The nanobody discussed here covers a patch of short strands and loops on an acetyltransferase from a marine sediment metagenome. This surface mixes basic and acidic side chains with aromatic and aliphatic ones. Every structure and every effect on binding described below comes from computation, not experiment.

The target, possibly one domain of the enzyme: MRFKKWKRPKFKKVTGDLYKTKYNWFVTCPENLELGKNTDIGIFTYINARYGVKIGENVQIGSHCSIFSHNTINDIANKVEINRDAKIGSHSILLPGIIIDTRELIKAFSVVYVKDGKRTIKSGSVVY

The starting nanobody: EVQLVESGGGLVQAGGSLRLSCVASGIELRLHKMAWYRQPPGNERDWVATIYALSIKYADSVKGRFTVSRDNAKNTLYLQMNSLEPEDTATYYCWDEDDEIWGQGTLVTVSS

The two are predicted to dock like this:
């Protein structure tokens, strides 16, 4: 019996530098997206990797998340890192420059951002 | 069909340089985790370098002497090898981790 082996998803061009996977999550500039083994990214999640996004091994990201290396509204740009074994609850937003620690759990409906050089989390839910 | 074709190997004197090429077809090389490996005569394949997204990593034995780059317009991965030593003698392979495909290899022989 063969073990099911995780493979990096294939990216299909949608328009310009926007791509989608067969799992219906989307990425801008996938050439700047690093995925660790056994990553699990939920449906309708969008990743803006223009300025780099690194996702570690065994990371789980819920559905309808937004991960921005570039905030096009205020033009802030910075790499986003999600370290191994972290879990991101559905409907969460990670803004430029965020680092999620190894094994960290982010509740659903969270906004994670940098204010005055410090990471700040605001959550709309107590669940994951 | 995914194919990787290496070229640029040959005989070179110690201290010399070579540039290896790996031309890919059937994929956009820039979207894949790509690597160079080498197999010295009578030995197993050894990892040389990996390029993935914005990251490039090198084996300790080649750091400072070898450089990986790619040309997306030509869908080609390069290995620039400088300050070559006899222990760099090997068949060099391009590896596409995403599709688990090897190239055919190109022989590099470094003479004393």
């Amino acid at each position: 019996m063969r073990f099911k082996k995780w493979k990096r998803p294939k990216f299909k061009k949608v328009t310009g530098d926007l791509y989608k996977t067969k799992y219906n999550w989307f990425v801008t500039c996938p050439e700047n997206l690093e995925l660790g083994k056994n990553t699990d990214i939920g449906i309708f999640t969008y990743i803006n990797a223009r300025y780099g996004v690194k996702i570690g091994e065994n990371v789980q990201i819920g559905s309808h998340c937004s991960i921005f290396s570039h905030n096009t509204i205020n033009d802030i740009a910075n790499k986003v890192e999600i370290n191994r074994d972290a879990k991101i609850g559905s409907h969460s937003i990670l803004l430029p420059g965020i680092i999620i620690d190894t094994r960290e759990l982010i509740k659903a409906f969270s906004v994670v951002y940098v204010k005055d050089g410090k990471r700040t989390i605001k959550s709309g839910s107590v669940v994951y | 069909e995914v194919q990787l074709v290496e070229s640029g190997g040959g005989l070179v004197q110690a201290g010399g340089s070579l540039r290896l090429s790996c031309v890919a077809s059937g994929i956009e090389l820039r979207l894949h985790k790509m690597a160079w490996y080498r197999q010295p005569p009578g030995n197993e394949r050894d990892w040389v370098a990996t390029i993935y997204a914005l990251s490039i990593k090198y084996a300790d034995s080649v750091k400072g002497r070898f450089t990986v780059s790619r040309d997306n317009a030509k869908n080609t991965l390069y290995l620039q090898m400088n300050s070559l030593e006899p222990e760099d003698t090997a068949t060099y392979y391009c590896w596409d981790e995403d599709d688990e495909i090897w190239g055919q290899g190109t022989l590099v022989t470094v003479s004393s």

Residues are numbered sequentially along each chain, not by an antibody scheme. All mutations are in the binder, and each mutant is built on and compared with the incumbent, the best design so far.

Were the binder to carry Ser55Tyr and Glu97Asp, how would it fare against the target?

Result: Likely far worse than the starting design, which remains the incumbent. Ser55 in CDR2 hydrogen-bonds to the target's Glu34, and Glu97 in CDR3 forms a salt bridge with the target's Arg8. Tyrosine may be too bulky for the first job and aspartate too short for the second. The mutant cannot be placed reliably on the target, and neither mutation can be blamed separately.

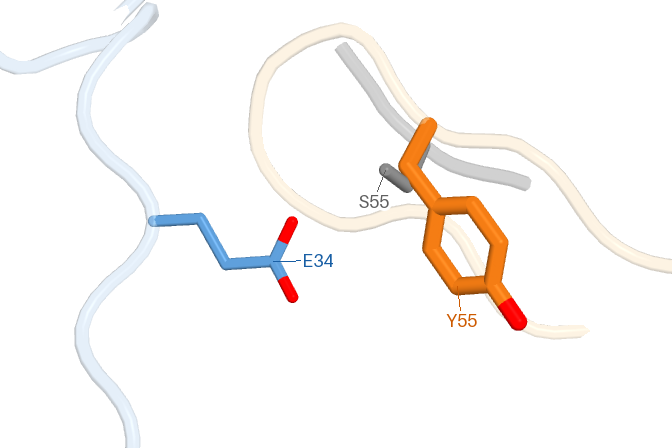
Ser55Tyr beside the target's Glu34, with the old side chain in gray, the new one in orange and target residues in blue. These views use one predicted model apiece and draw its polar contacts as dashes; only those that persist from model to model count as bonds in the text.

How would you rate Glu28Gln with Ala53Asn for affinity: positive, negative or null?

Result: Strongly negative, most likely. Glu28 in CDR1 only grazes the target's Tyr19, whereas Ala53 in CDR2 nestles against the target's Asn32, Leu33 and Glu34. No dependable complex emerges. Crowding by the larger asparagine is a plausible cause, though the paired mutation leaves that unproven.

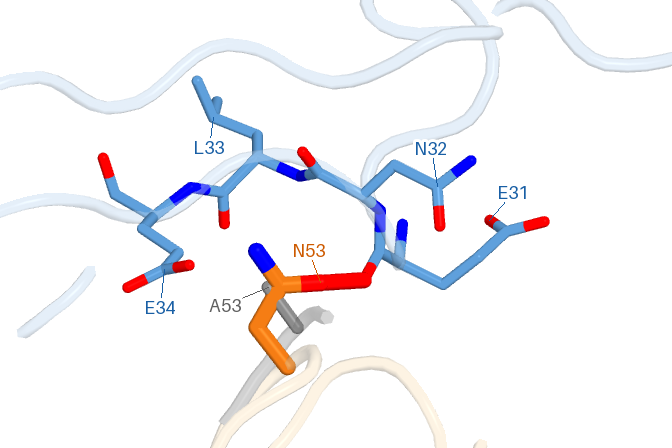
Ala53Asn with the target's Glu31, Asn32, Leu33 and Glu34.

Is the Tyr52Gln mutant a gain or a loss for binding?

Result: Seemingly a large loss, by prediction. Tyr52 in CDR2 lies against the target's Arg8, Glu34 and Leu35, and hydrogen-bonds to both Arg8 and the Leu35 backbone. Glutamine can form hydrogen bonds too, but the mutant's position on the target becomes uncertain. This suggests that the shape and reach of the rigid ring matter.

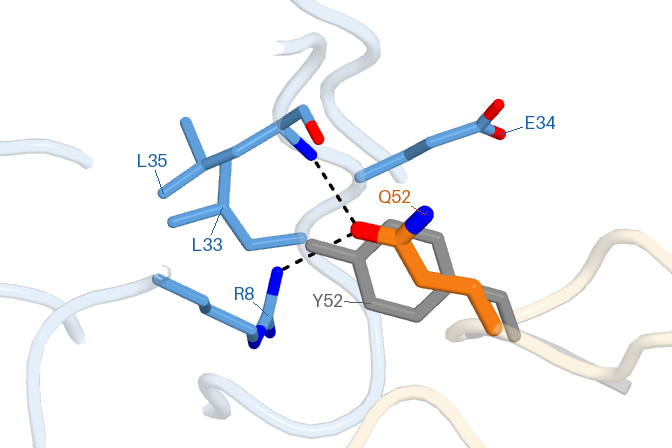
Tyr52Gln with the target's Arg8, Leu33, Glu34 and Leu35.

Would ordering Glu28Arg give me a better binder than I have now?

Result: No, a weaker one is predicted. The binder's Glu28 has only a glancing contact with the target's Tyr19, and arginine finds no lasting partner. So small a change in contacts does not explain the decline, although added positive charge may be unwelcome near a target rich in lysine and arginine.

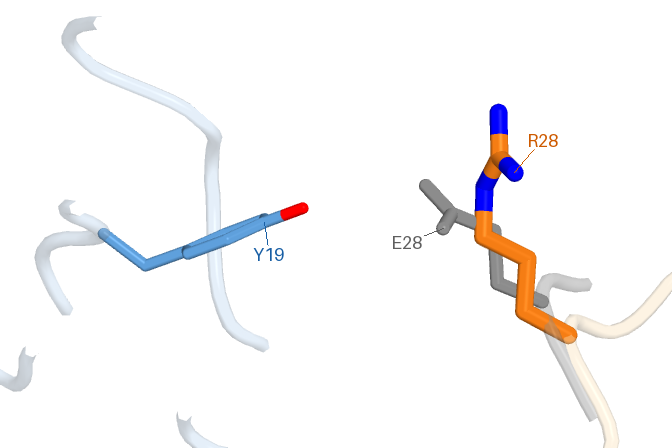
Glu28Arg near the target's Tyr19.

What happens to binding in the mutant carrying Leu31Phe and Leu54Asn?

Result: It likely goes down. In CDR1, Leu31 rests on the target's Pro30 and Glu31, and phenylalanine keeps these contacts while also reaching the target's Phe11 and Tyr19. In CDR2, however, Leu54's close contact with the target's Asn32 gives way to asparagine's light brushes with Glu31, Asn32 and Gly52. The binder's Ser55 also loses its hydrogen bond to the target's Glu34. The loosening of CDR2 may outweigh the wider contact in CDR1.

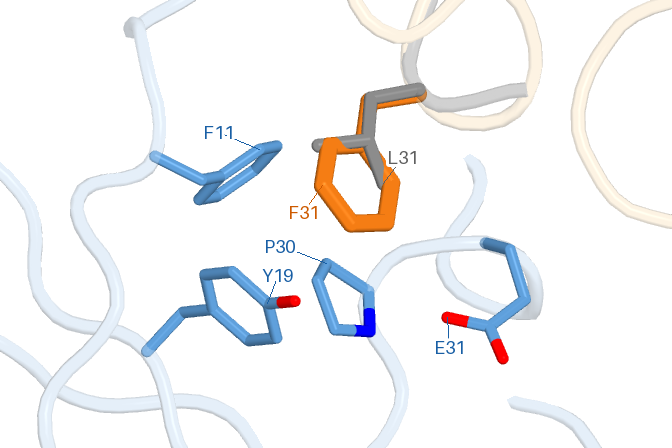
Leu31Phe with the target's Phe11, Tyr19, Pro30 and Glu31.

Were the binder to carry Leu31Glu, how would it fare against the incumbent?

Result: Likely far worse. The leucine that leans on the target's Pro30 and Glu31 becomes an acid, and the modelled complex is no longer trustworthy. A carboxylate is probably a poor fit here, since it offers less nonpolar surface to the proline and brings like charge toward the target's glutamate.

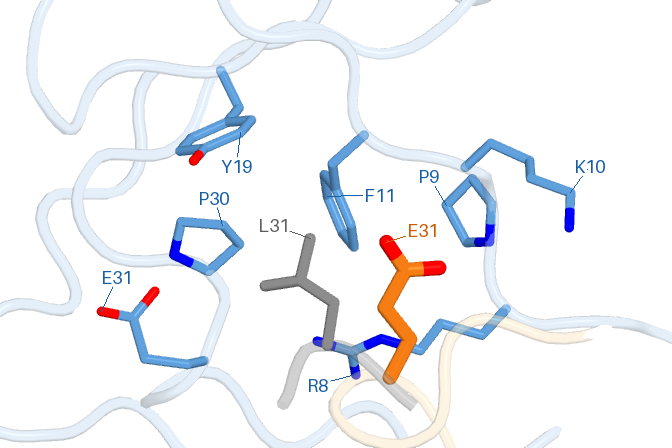
Leu31Glu amid target residues including Phe11, Tyr19, Pro30 and Glu31.

How would you rate Tyr52Lys for affinity?

Result: Strongly negative, most likely. The mutant has no well-defined place on the target. Lysine lacks the flat face that tyrosine presents to the target's Arg8, Glu34 and Leu35. It could in principle pair with Glu34, but it would also put a positive charge beside Arg8.

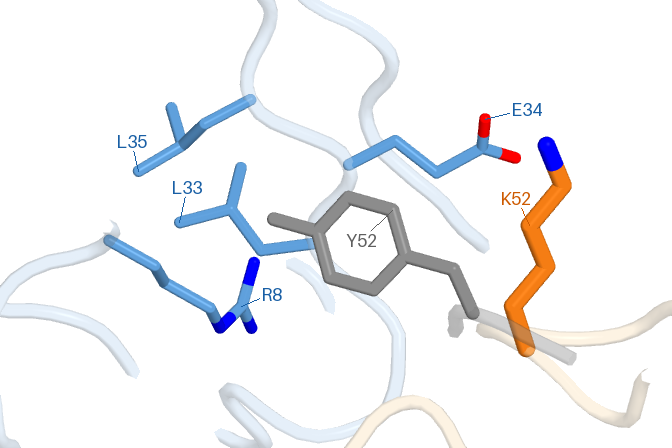
Tyr52Lys with the target's Arg8, Leu33, Glu34 and Leu35.

In your view, is Tyr52Gln with Glu97Asp a gain or a loss for binding?

Result: A large predicted loss. Both original residues engage the target's Arg8, Tyr52 through a hydrogen bond and close contact, Glu97 through a salt bridge. The mutant's docking is unresolved. Since Tyr52Gln alone does the same, this pair says little about the shorter acid at position 97.

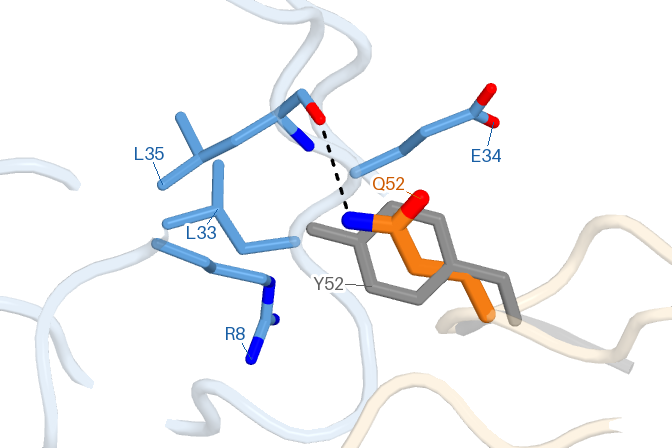
Tyr52Gln, from the double mutant, with the target's Arg8, Leu33, Glu34 and Leu35.

Would ordering Leu54Asn on its own give me a better binder?

Result: No, a much weaker one is expected. Leu54 sits against the target's Asn32, and with a polar amide of similar size in its place, no credible binding arrangement appears. Nonpolar contact seems to be what counts here. The same mutation costs less when accompanied by Leu31Phe, which suggests that the phenylalanine partly compensates.

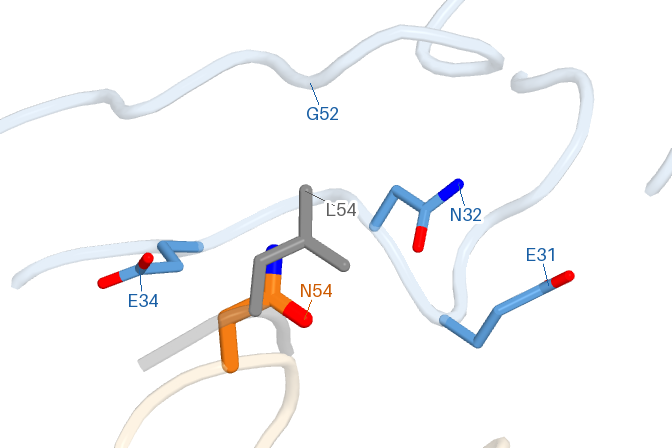
Leu54Asn with the target's Glu31, Asn32, Glu34 and Gly52.

What happens to binding with Arg30Ile and Asp98Ser?

Result: It likely falls steeply. Arg30 in CDR1 hydrogen-bonds to the target's Tyr19 and forms a salt bridge with its Glu31. Asp98 in CDR3 lies against the target's Arg8 and pairs with its charge. Neither replacement can form a salt bridge, and the mutant cannot be docked with confidence. Changing both at once leaves open whether either bridge is needed.

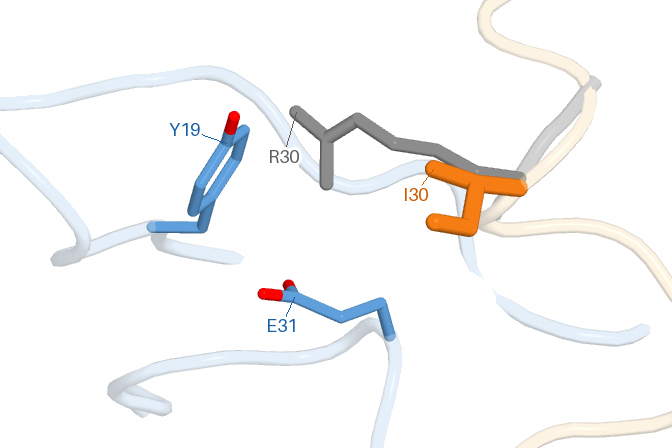
Arg30Ile with the target's Tyr19 and Glu31.

Were the binder to carry Lys33Trp and Asp98Trp, how would it fare?

Result: Likely far worse than the incumbent. Lys33 in CDR1 touches the target's Arg8 despite their like charges, while Asp98 forms a salt bridge with that same arginine. Tryptophan can stack on arginine, but two such large rings may overcrowd the site. With the complex left uncertain, their separate effects are unknown.

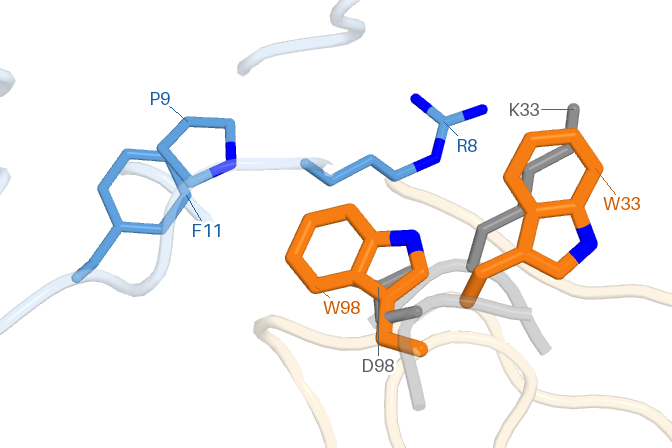
Asp98Trp and Lys33Trp with the target's Arg8, Pro9 and Phe11.

How would you rate Leu31Arg with Tyr52Arg for affinity?

Result: Strongly negative, most likely. The mutant loses the leucine that meets the target's Pro30 and Glu31, along with the tyrosine that spans its Arg8, Glu34 and Leu35. No convincing fit is found. Long, charged side chains probably substitute poorly for these shaped contacts, although either mutation could be responsible.

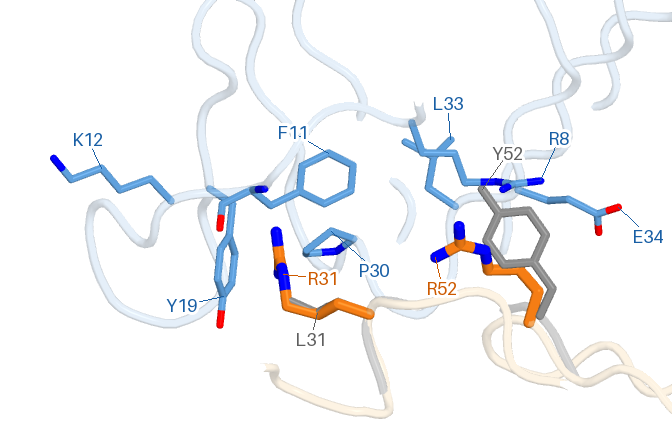
Tyr52Arg and Leu31Arg laid onto the earlier design's pose, among target residues including Arg8, Phe11, Tyr19, Pro30 and Glu34.

Is the Ser55Leu mutant a gain or a loss for binding?

Result: Seemingly a large loss, as modelled. Leucine cannot make serine's hydrogen bond to the target's Glu34, and it brings nonpolar bulk next to that acid. The binder's placement becomes unreliable. Taken with the earlier mutant containing Ser55Tyr, this points to a preference for a small polar residue.

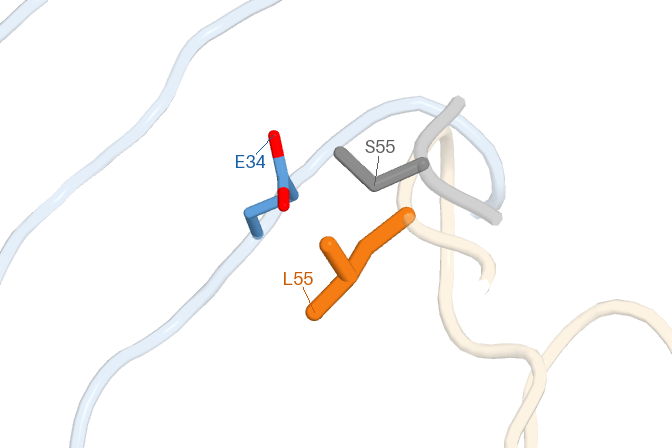
Ser55Leu beside the target's Glu34.

Would ordering Glu100Lys give me a better binder than the incumbent?

Result: No, the prediction is a weaker binder. Glu100 in CDR3 forms a salt bridge with the target's Lys5, whereas lysine makes no persistent contact. The bridge between the binder's Glu97 and the target's Arg8 disappears too. Reversing the charge may push the loop away from this basic stretch.

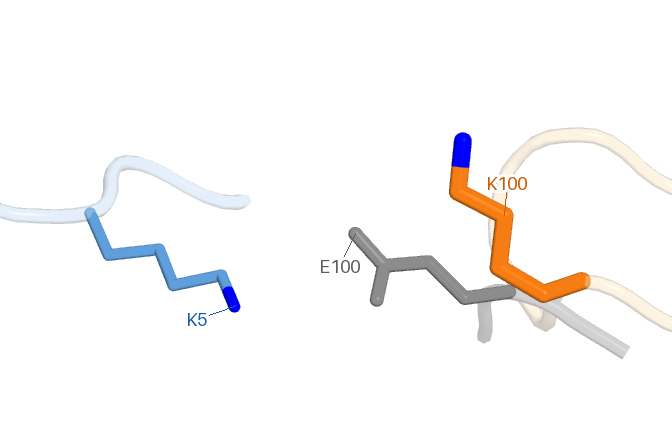
Glu100Lys near the target's Lys5.

What happens to binding when Tyr52Ser is combined with Glu100Lys?

Result: It likely drops sharply. Serine keeps a hydroxyl but lacks tyrosine's reach toward the target's Arg8 and Leu35 backbone, while lysine removes the acid that pairs with the target's Lys5. The complex is now poorly defined. Because Glu100Lys alone is less damaging, losing the tyrosine appears to add to the cost.

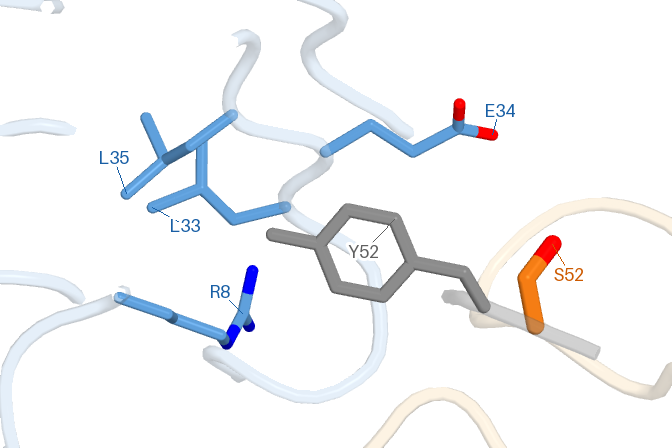
Tyr52Ser with the target's Arg8, Leu33, Glu34 and Leu35.

Were the binder to carry Asp98Phe, how would it fare against the incumbent?

Result: Likely better, so this mutant becomes the incumbent. Phenylalanine gives up aspartate's salt bridge but still lies against the target's Arg8, plausibly through the attraction between an aromatic face and a cation. The binder's Lys33 no longer touches Arg8, which may relieve repulsion. The binder's Tyr52 also stops pressing against that arginine, yet retains the hydrogen bond to it. An exposed salt bridge can evidently be traded away in this model.

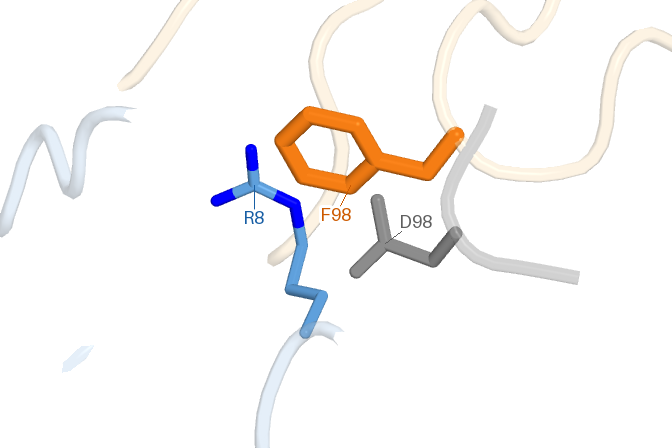
Asp98Phe with the target's Arg8.

With Phe98 in place, how would you rate Tyr52Phe and Ala53Ser for affinity?

Result: Strongly negative, most likely. Phenylalanine preserves the ring but removes the hydroxyl available for hydrogen bonding, where Tyr52 bonds to the target's Arg8 and Leu35 backbone. Serine adds a polar group where Ala53 fits against the target's Asn32, Leu33 and Glu34. Either small change could explain why the binder can no longer be positioned with any certainty.

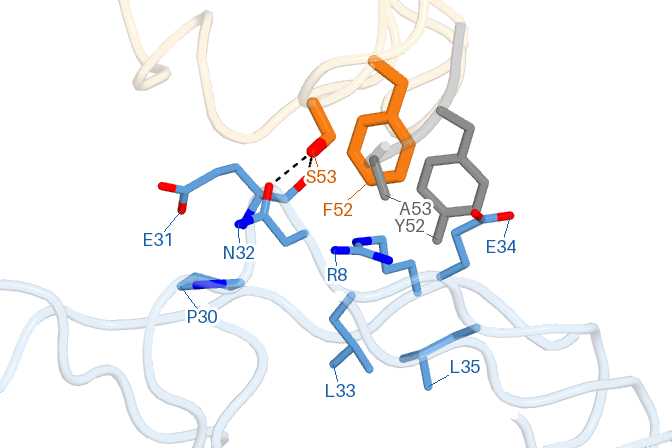
Tyr52Phe and Ala53Ser among target residues including Arg8, Asn32, Leu33, Glu34 and Leu35.

Is adding Arg30Pro and Leu31Phe to the incumbent a gain or a loss for binding?

Result: Seemingly a gain, by prediction, and both mutations are kept. Proline surrenders arginine's hydrogen bond to the target's Tyr19 and salt bridge with its Glu31, merely skimming the latter. Phe31 again extends leucine's contacts with the target's Pro30 and Glu31 to include Phe11 and Tyr19. The wider aromatic contact probably helps, and proline may stiffen CDR1, but neither mutation is tested alone.

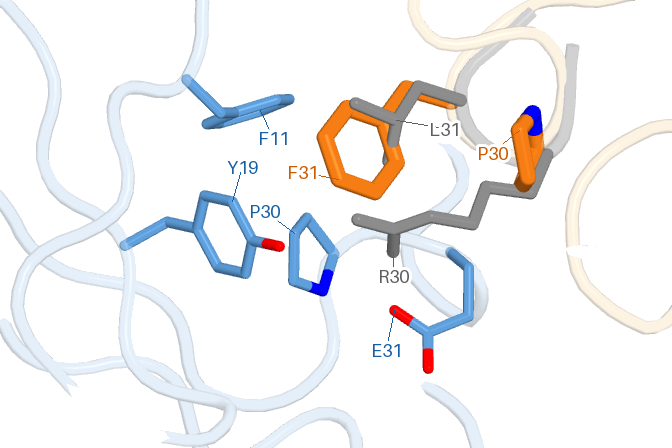
Leu31Phe and Arg30Pro with the target's Phe11, Tyr19, Pro30 and Glu31.

The best design overall carries Arg30Pro, Leu31Phe and Asp98Phe. Its interface is modelled with confidence, and it is predicted to bind far better than the starting nanobody.

The final sequence: EVQLVESGGGLVQAGGSLRLSCVASGIELPFHKMAWYRQPPGNERDWVATIYALSIKYADSVKGRFTVSRDNAKNTLYLQMNSLEPEDTATYYCWDEFDEIWGQGTLVTVSS

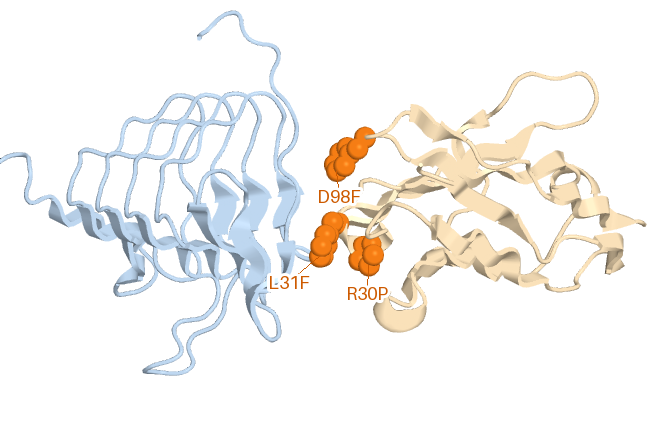
The whole final complex, with the target in pale blue, the binder in pale orange and side chains that differ from the start as orange spheres.

For this target, the predictions favor an interface carried by three aromatic residues and a closely fitted CDR2. The binder's Phe31 covers the target's Phe11, Tyr19, Pro30 and Glu31, and its Phe98 meets the target's Arg8. Tyrosine is preferred at binder position 52, where it contacts the target's Glu34 and hydrogen-bonds to Arg8 and the Leu35 backbone. Every mutant that replaces it fares far worse. Beside it, the binder's small Ala53 and nonpolar Leu54 fit against the target strand and loop around Asn32, although the case for alanine rests on paired mutations.

The predictions argue against an acid at binder position 31, a polar amide at 54, bulk at 55, and swapping the acids at 28 or 100 for bases. The starting salt bridges from positions 30 and 98 appear dispensable given suitable replacements, so the favored design relies on well-placed rings and close packing more than on charge pairs.